# Fitting a helical minibinder to a Legionella ubiquitin-like domain protein

A protein surface that mixes hydrophobic side chains with lysines and arginines poses a chemical problem: a binder has to cover the greasy parts without leaving the charges cut off from both water and a partner. The target here, a ubiquitin-like domain-containing protein from Legionella, has such a surface. All structures and binding outcomes described here are computed rather than measured.

Target sequence: MHLSLKTLLGQTISVTVENSDALTSLDIKKLIQKKKCVDIAEQTILIAGRAWADNQSYAEFKEQNPHLPDELQKNRLRLVITPIPEALRALVKTDYLTLKKNHPKLAAQLSKDSRTLRFKEEIHISTKTYWDDLSVHERVKILGTPSCAQLIGLIAPKSTVPFNKTL

Starting minibinder, 85 residues long: SSSSSSAEEEIERKMALNRIRYAILFFRFQIEFMEILKEARESGGGEATIEEIRRLFRQTLRYVILIFMIEMDELEEELERLRRR

The predicted pose of the binder on its target:
């Protein structure tokens, strides 16, 4: 059975699994780990927008979501890669420039981390693919968007907001 | 003066292109977010499901912003090195 999972950045990852009633989210995450070198703990699989727990079979998932298709491969599957291991997440609560000023060795470690580099590569591939598929009209609309700094400010407001209820 | 100015112009061009790259990513990200929300609502998802999707989206965007800041800082450092010469 072939499964296709789409990331939040628009990339598709395909895995081949045996069709089994006991197949779990963890089984798929192990295959993704081998294929993409992404730790299982960094992965969340969504079925129709709902998180599929590691040790939950698709049959068990369907009991809680009875209108979903009987066949797993007929669902829209998404892969969410959770950013940054817990230890680095605590340090990144400040913006990068503040981190670099106060902890320059840790900032250098973060910028060279294989997970950082992997995510950067995915961003570059995704944006190139998306840009190449746009019409001239769509490209003009995007170029009329406010500066990238202003856009990022709209998505990630002040530091107290990202971890609070307003996100 | 022209060669130094040409190298600085190249770095400034890379910075401008990188801002455009992340604007494209943000636009795409909003489309994917709205599509996932639609899938969740159509499958009977309640507010807890919607809020979990928002949480995952926000976490991913923080990492995207972090990468952007690292890349811009690297380009700014290169520009400063060129201006000292």
């Amino acid at each position: 059975m072939h499964l296709s999972l789409k990331t939040l950045l628009g990339q598709t990852i395909s895995v081949t699994v045996e069709n089994s009633d006991a197949l779990t989210s963890l089984d798929i995450k192990k295959l993704i780990q081998k294929k993409k070198c992404v730790d299982i703990a960094e992965q969340t699989i969504l079925i129709a927008g709902r998180a599929w727990a590691d040790n939950q079979s698709y049959a068990e998932f369907k009991e809680q979501n009875p209108h979903l298709p009987d066949e797993l491969q007929k669902n829209r599957l998404r892969l969410v890669i959770t950013p940054i291991p817990e230890a680095l997440r605590a340090l990144v609560k400040t913006d990068y420039l503040t981190l670099k000023k106060n902890h320059p060795k840790l900032a250098a470690q973060l910028s060279k981390d294989s997970r950082t580099l992997r995510f950067k590569e995915e961003i570059h591939i995704s944006t190139k693919t998306y840009w190449d598929d746009l019409s001239v009209h769509e490209r003009v609309k995007i170029l009329g968007t406010p500066s990238c700094a202003q856009l990022i400010g709209l998505i990630a407001p002040k530091s107290t907001v990202p971890f609070n209820k307003t996100l | 003066s022209s060669s130094s100015s040409s190298a600085e112009e190249e770095i400034e061009r890379k910075m401008a292109l990188n801002r455009i790259r992340y604007a494209i990513l943000f636009f795409r990200f909003q489309i994917e977010f709205m599509e996932i929300l639609k899938e969740a609502r159509e499958s009977g998802g309640g507010e807890a499901t919607i809020e979990e999707i928002r949480r995952l989206f926000r976490q991913t965007l923080r990492y995207v912003i972090l990468i952007f800041m690292i890349e811009m800082d690297e380009l700014e450092e290169e520009l400063e090195r060129l201006r000292r010469r």

The binder meets the target with two helices. Each round mutates the best design so far, called the reference, and is compared with it. Mutations always belong to the binder.

## Along the two helices

Round 1 makes R21K in helix 1, where the arginine rests against target H124 and T127. The mutation is predicted to be neutral. Lysine keeps the positive charge and the T127 contact, which may be all this position needs. Elsewhere, binder Y63 gains a hydrogen bond to target R89.

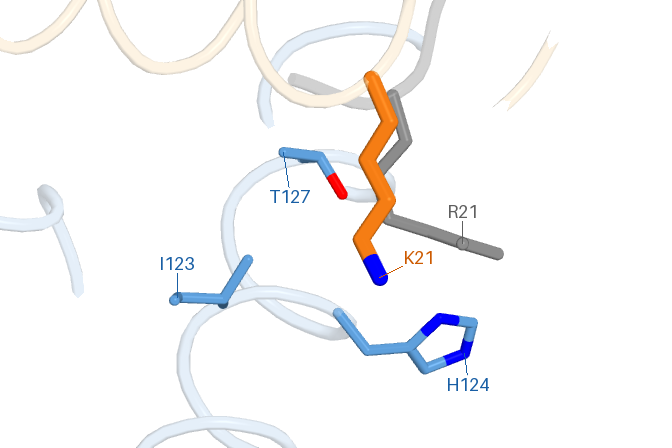
R21K, with the old side chain in gray, the new one in orange, and target I123, H124 and T127 in blue. Throughout, dashed lines are the polar contacts of just the one model drawn; a bond that most other predictions lack is treated as absent in the text.

Round 2 tries F27M, replacing a ring that lies against target Y130. Predicted binding stays about the same. The methionine reaches target I155 instead, so one hydrophobic contact seems to stand in for another.

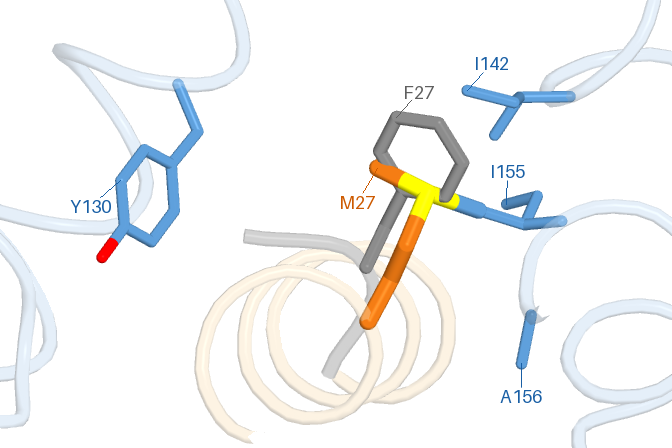
F27M with target Y130, I142, I155 and A156.

In round 3, F68W enlarges a helix 2 residue that touches target C148. It comes out level with the reference in the prediction. Tryptophan finds no lasting partner on the target, suggesting that the original contact contributes little.

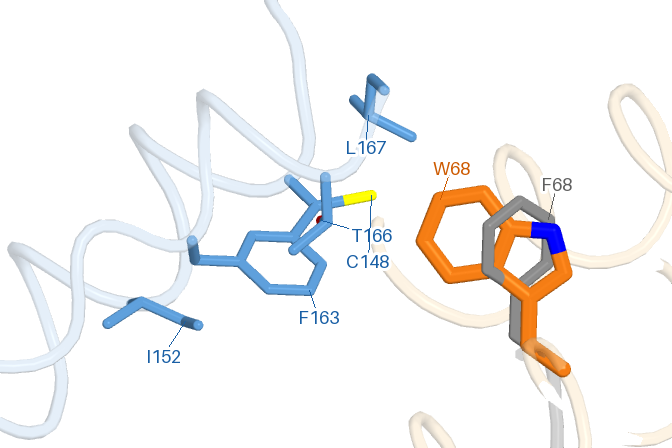
F68W with target C148, I152 and F163.

Round 4 combines I24V/R58E. The isoleucine sits against target T127, Y130 and W131, and the arginine against target L167. The pair is predicted to be neutral. Valine touches target W131 and I142 while glutamate meets target F163, so the new packing may offset what is lost.

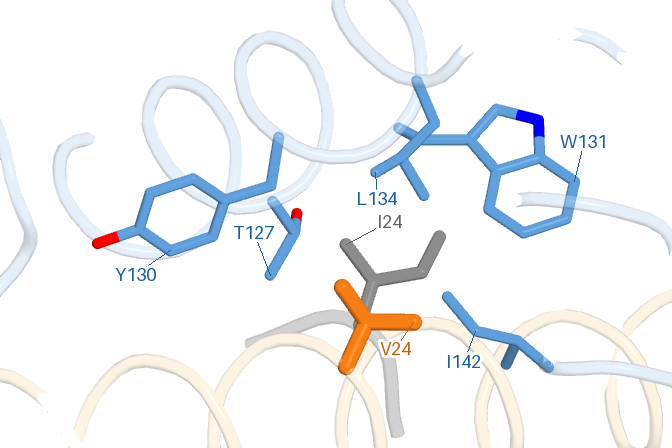
I24V with target T127, Y130, W131 and I142.

Round 5 uses E74Q to remove a charge from a residue with no stable target contact. Predicted binding is essentially unchanged. Glutamine only grazes target S111, as might be expected at the edge of an interface.

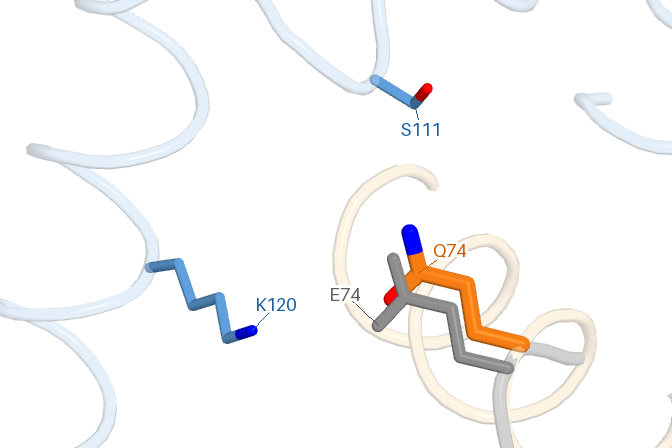
E74Q with target S111 and K120.

Round 6 makes two hydrophobic positions polar with F29S/V64E. The phenylalanine lies on target L8 and L9, and the valine on target F119. This is predicted to be neutral. Serine hydrogen-bonds to the backbone of L8 and glutamate still leans on F119, which perhaps compensates for the lost ring.

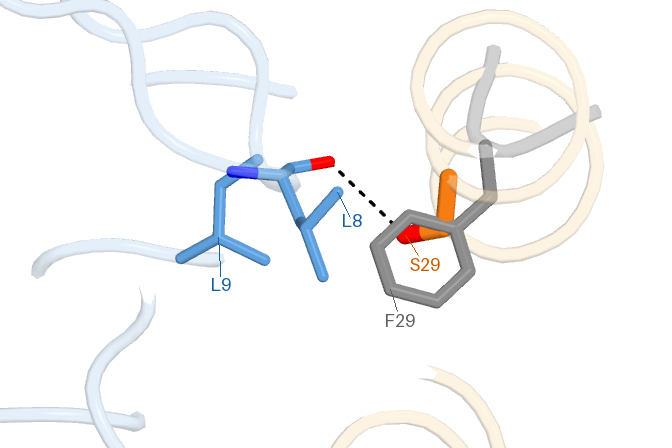
F29S with target L8 and L9.

Round 7 brings I20F to a position touching target L143. The prediction shows no real change. The ring settles against target W131 and I142, apparently an even trade of hydrophobic partners. The starting design is still the reference.

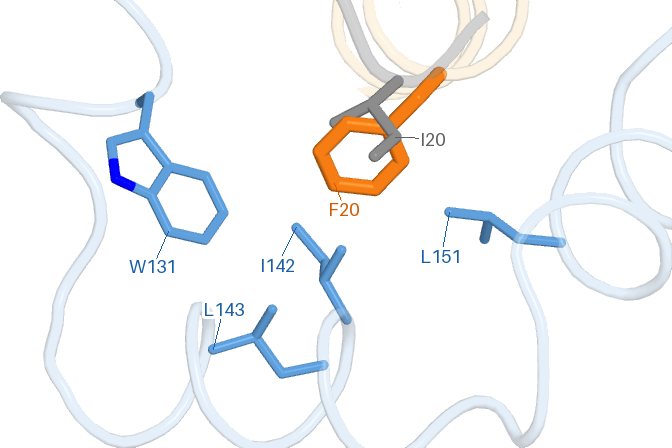
I20F with target W131, I142 and L143.

## Around the target's R89 and K6

Round 8 makes Y63D in helix 2. The tyrosine touches target P83, I84 and F119, and hydrogen-bonds to both the side chain and backbone of target T116. The mutation is predicted to strengthen binding, and it joins the reference.

Aspartate gives up the T116 bonds but keeps those packing partners and forms a salt bridge with target R89. The likely gain is charge pairing: a carboxylate complements arginine in a way that an uncharged tyrosine cannot. Contacts also shift farther away, where binder R28 picks up a hydrogen bond to the backbone of target G10.

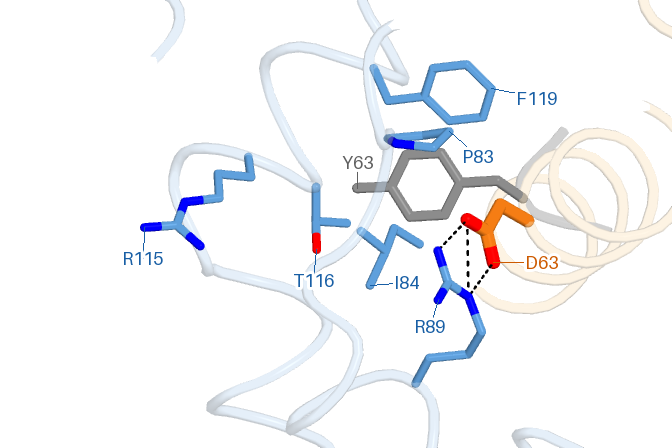
Y63D with target P83, I84, R89, T116 and F119.

Round 9 tests F27M/E32H on this new reference. The phenylalanine touches target Y130, while the glutamate lies against target K6 and G10 and forms salt bridges with K6 and R78. Together the mutations are predicted to be neutral. Methionine meets target L151, and histidine keeps G10 and hydrogen-bonds to Y130. That bond may help make up for the missing salt bridges.

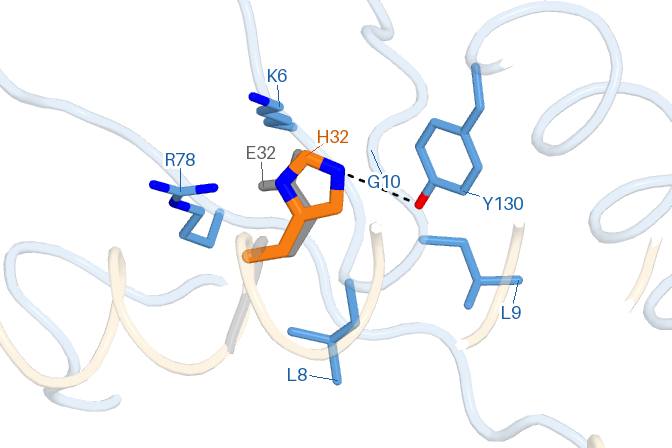
E32H with target K6, G10, R78 and Y130.

## The target's helical patch and strand surface

Round 10 changes shape without changing size, through L66I. The leucine nestles among target I84, V92, Y96 and L110. This mutation is predicted to impair binding, so leucine stays. Isoleucine holds on to I84 and V92 but loses Y96 and L110. Because it branches closer to the backbone, it probably cannot fill the patch in the same way.

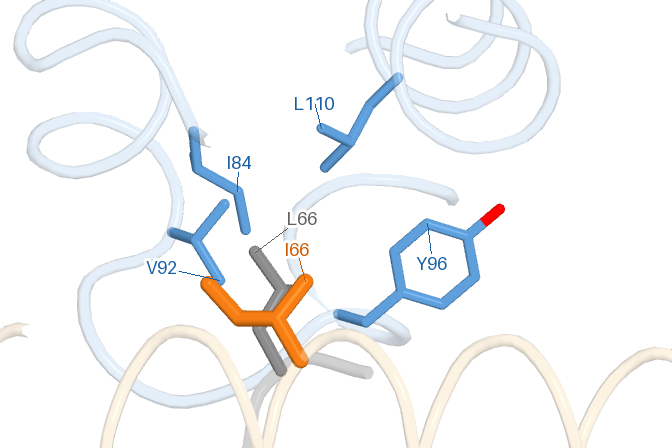
L66I with target I84, V92, Y96 and L110.

Round 11 puts an aromatic residue on each helix with I36W/L56F. The isoleucine touches target G49 and R78, and the leucine target L46 and V80. The pair comes out ahead in the prediction and is carried forward alongside Y63D.

Tryptophan spreads across target T7, L8, R78 and V80, while phenylalanine keeps the leucine's partners. Broad rings plausibly cover these strands and the adjoining loop more fully than the smaller side chains do. Neither mutation is tested alone, so the credit cannot be divided.

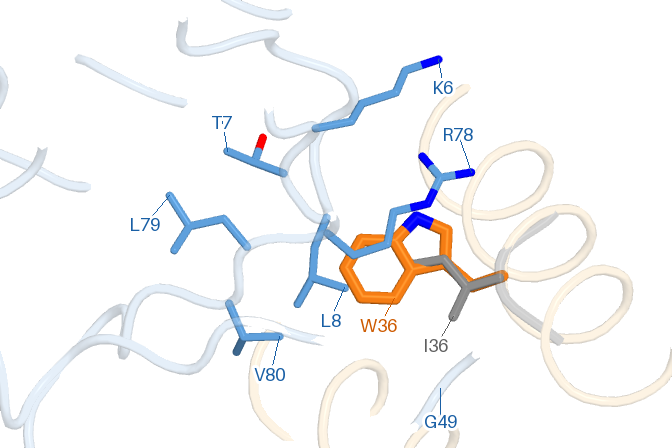
I36W with target T7, L8, R78 and V80.

Round 12 makes R28K/M34D. The arginine rests on target Y130, close to the like charge of target K6, and the methionine has no persistent target contact. The predicted effect is neutral. Lysine keeps both the Y130 contact and the nearness to K6, while aspartate finds no partner, so the target probably sees much the same surface.

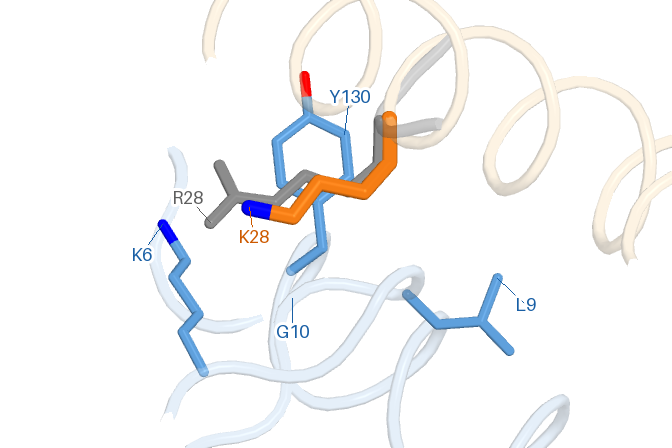
R28K with target K6 and Y130.

In round 13, F57N swaps a ring that touches target L8 for a small amide. It is predicted to weaken binding and is dropped. Asparagine makes no lasting target contact, and binder F26, F33 and W36 lose touch with target L151, L167 and T7, respectively. The phenylalanine may therefore both cover L8 and brace helix 1 in position.

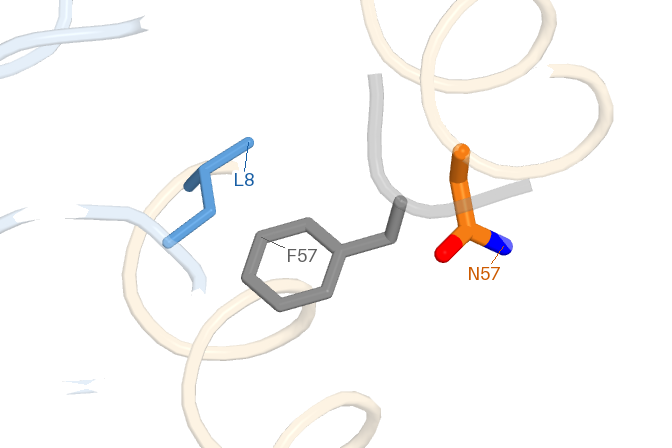
F57N with target L8.

Round 14 tries L66R, at a leucine that now touches target I84, R89, V92, Y96 and L110. The variant comes out behind in the prediction. Arginine retains I84, V92 and L110 but loses R89 and Y96, and binder D63 loses a hydrogen bond to the backbone of I84. A positive charge is probably unwelcome in a hydrophobic patch beside R89. Both replacements tried here give up Y96, which suggests that leucine's fit against that ring matters.

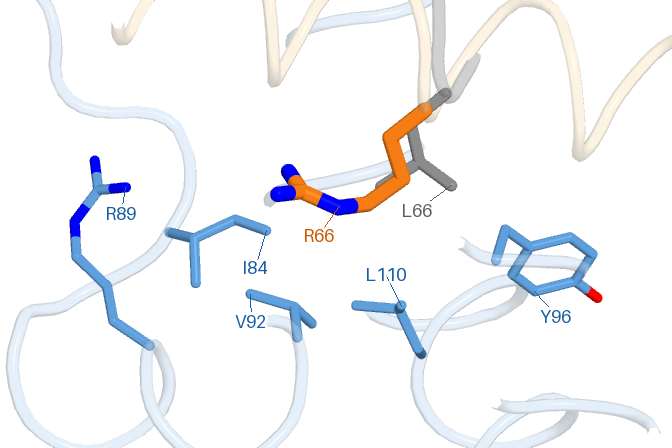
L66R with target I84, R89, V92, Y96 and L110.

## The rim of the interface

Round 15 lengthens a polar side chain with T49Q, where threonine touches target G49. The mutation is predicted to be neutral. Glutamine moves over to target R50, suggesting that this loop accommodates either side chain.

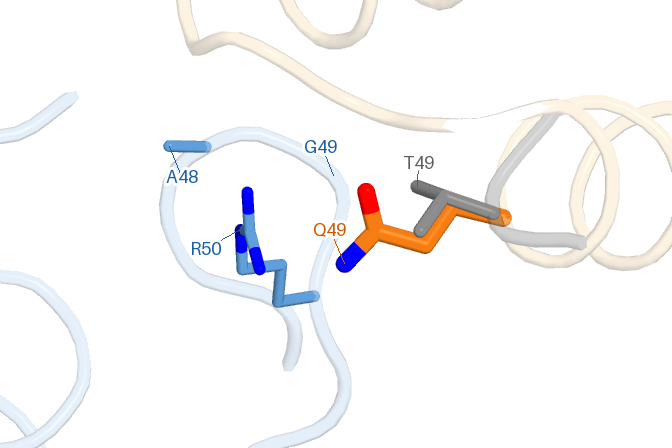
T49Q with target A48, G49 and R50.

Round 16 revisits R21K on the current reference, with the arginine still against target H124 and T127. Predicted binding again holds level. This time lysine keeps both contacts, although binder E71 loses its hydrogen bond to H124. Either long, positive side chain appears to serve.

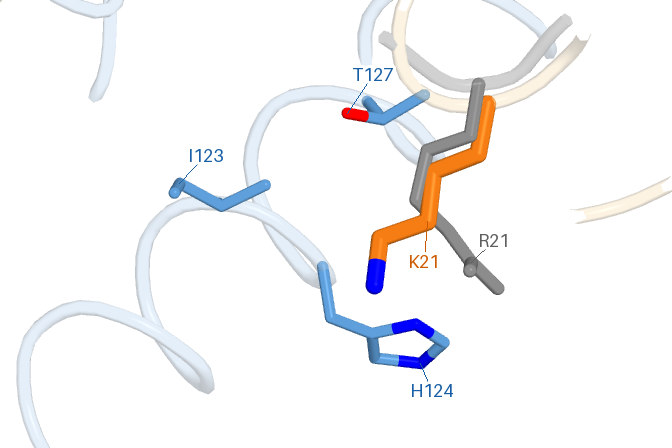
R21K with target I123, H124 and T127.

Round 17 makes E80D, shortening a helix 2 residue that has no regular contact with the target. It is predicted to be neutral. Aspartate also stays clear of the target and carries the same charge, which likely explains the result.

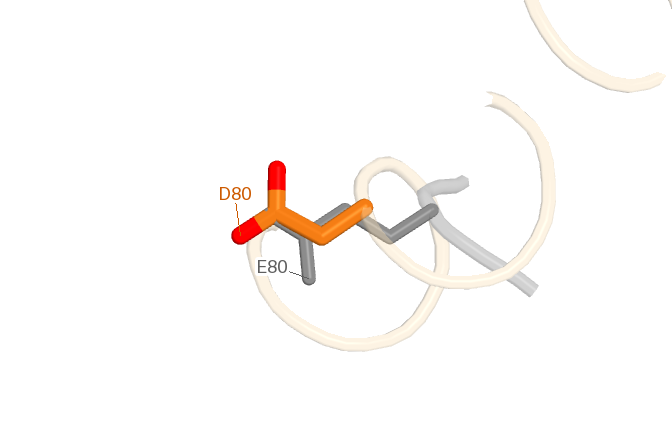
E80D, with no target residue near enough to be drawn.

## What this target wants from a binder

The best design is the reference set in round 11, carrying I36W/L56F/Y63D. It comes out far ahead of the start in the prediction, and its interface is modelled with confidence.

Its sequence: SSSSSSAEEEIERKMALNRIRYAILFFRFQIEFMEWLKEARESGGGEATIEEIRRFFRQTLRDVILIFMIEMDELEEELERLRRR

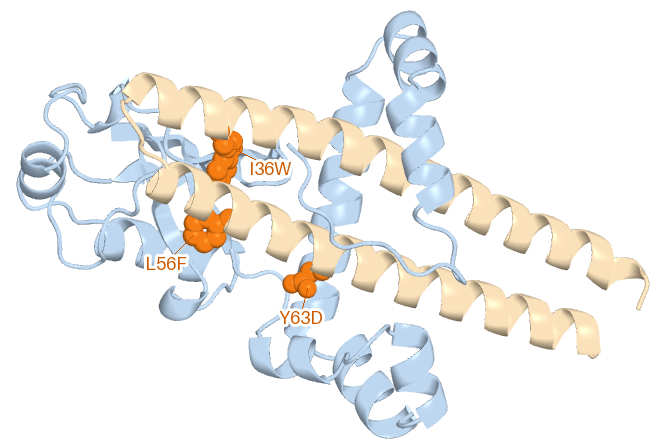
The whole final complex, with the target in pale blue, the binder in pale orange and the side chains that differ from the start as orange spheres.

On helix 2, the predictions favor a short acidic side chain at binder position 63, paired with target R89, and a leucine at 66 that reaches across target I84, V92, Y96 and L110. Over the target's strands and its L8 loop, they favor aromatic coverage: binder W36 and F56 as a pair, with F57 retained.

The predictions are more tolerant at binder positions 20, 21, 27, 49, 68, 74 and 80, at least for the substitutions tried. New contacts there bring no clear gain, often because they merely replace old ones.

The changes they disfavor are a β-branched isoleucine or a positive arginine at binder position 66, and a small polar residue such as asparagine at 57. Overall, they favor a binder that offers target R89 an opposite charge while keeping the hydrophobic patches covered with side chains of matching shape.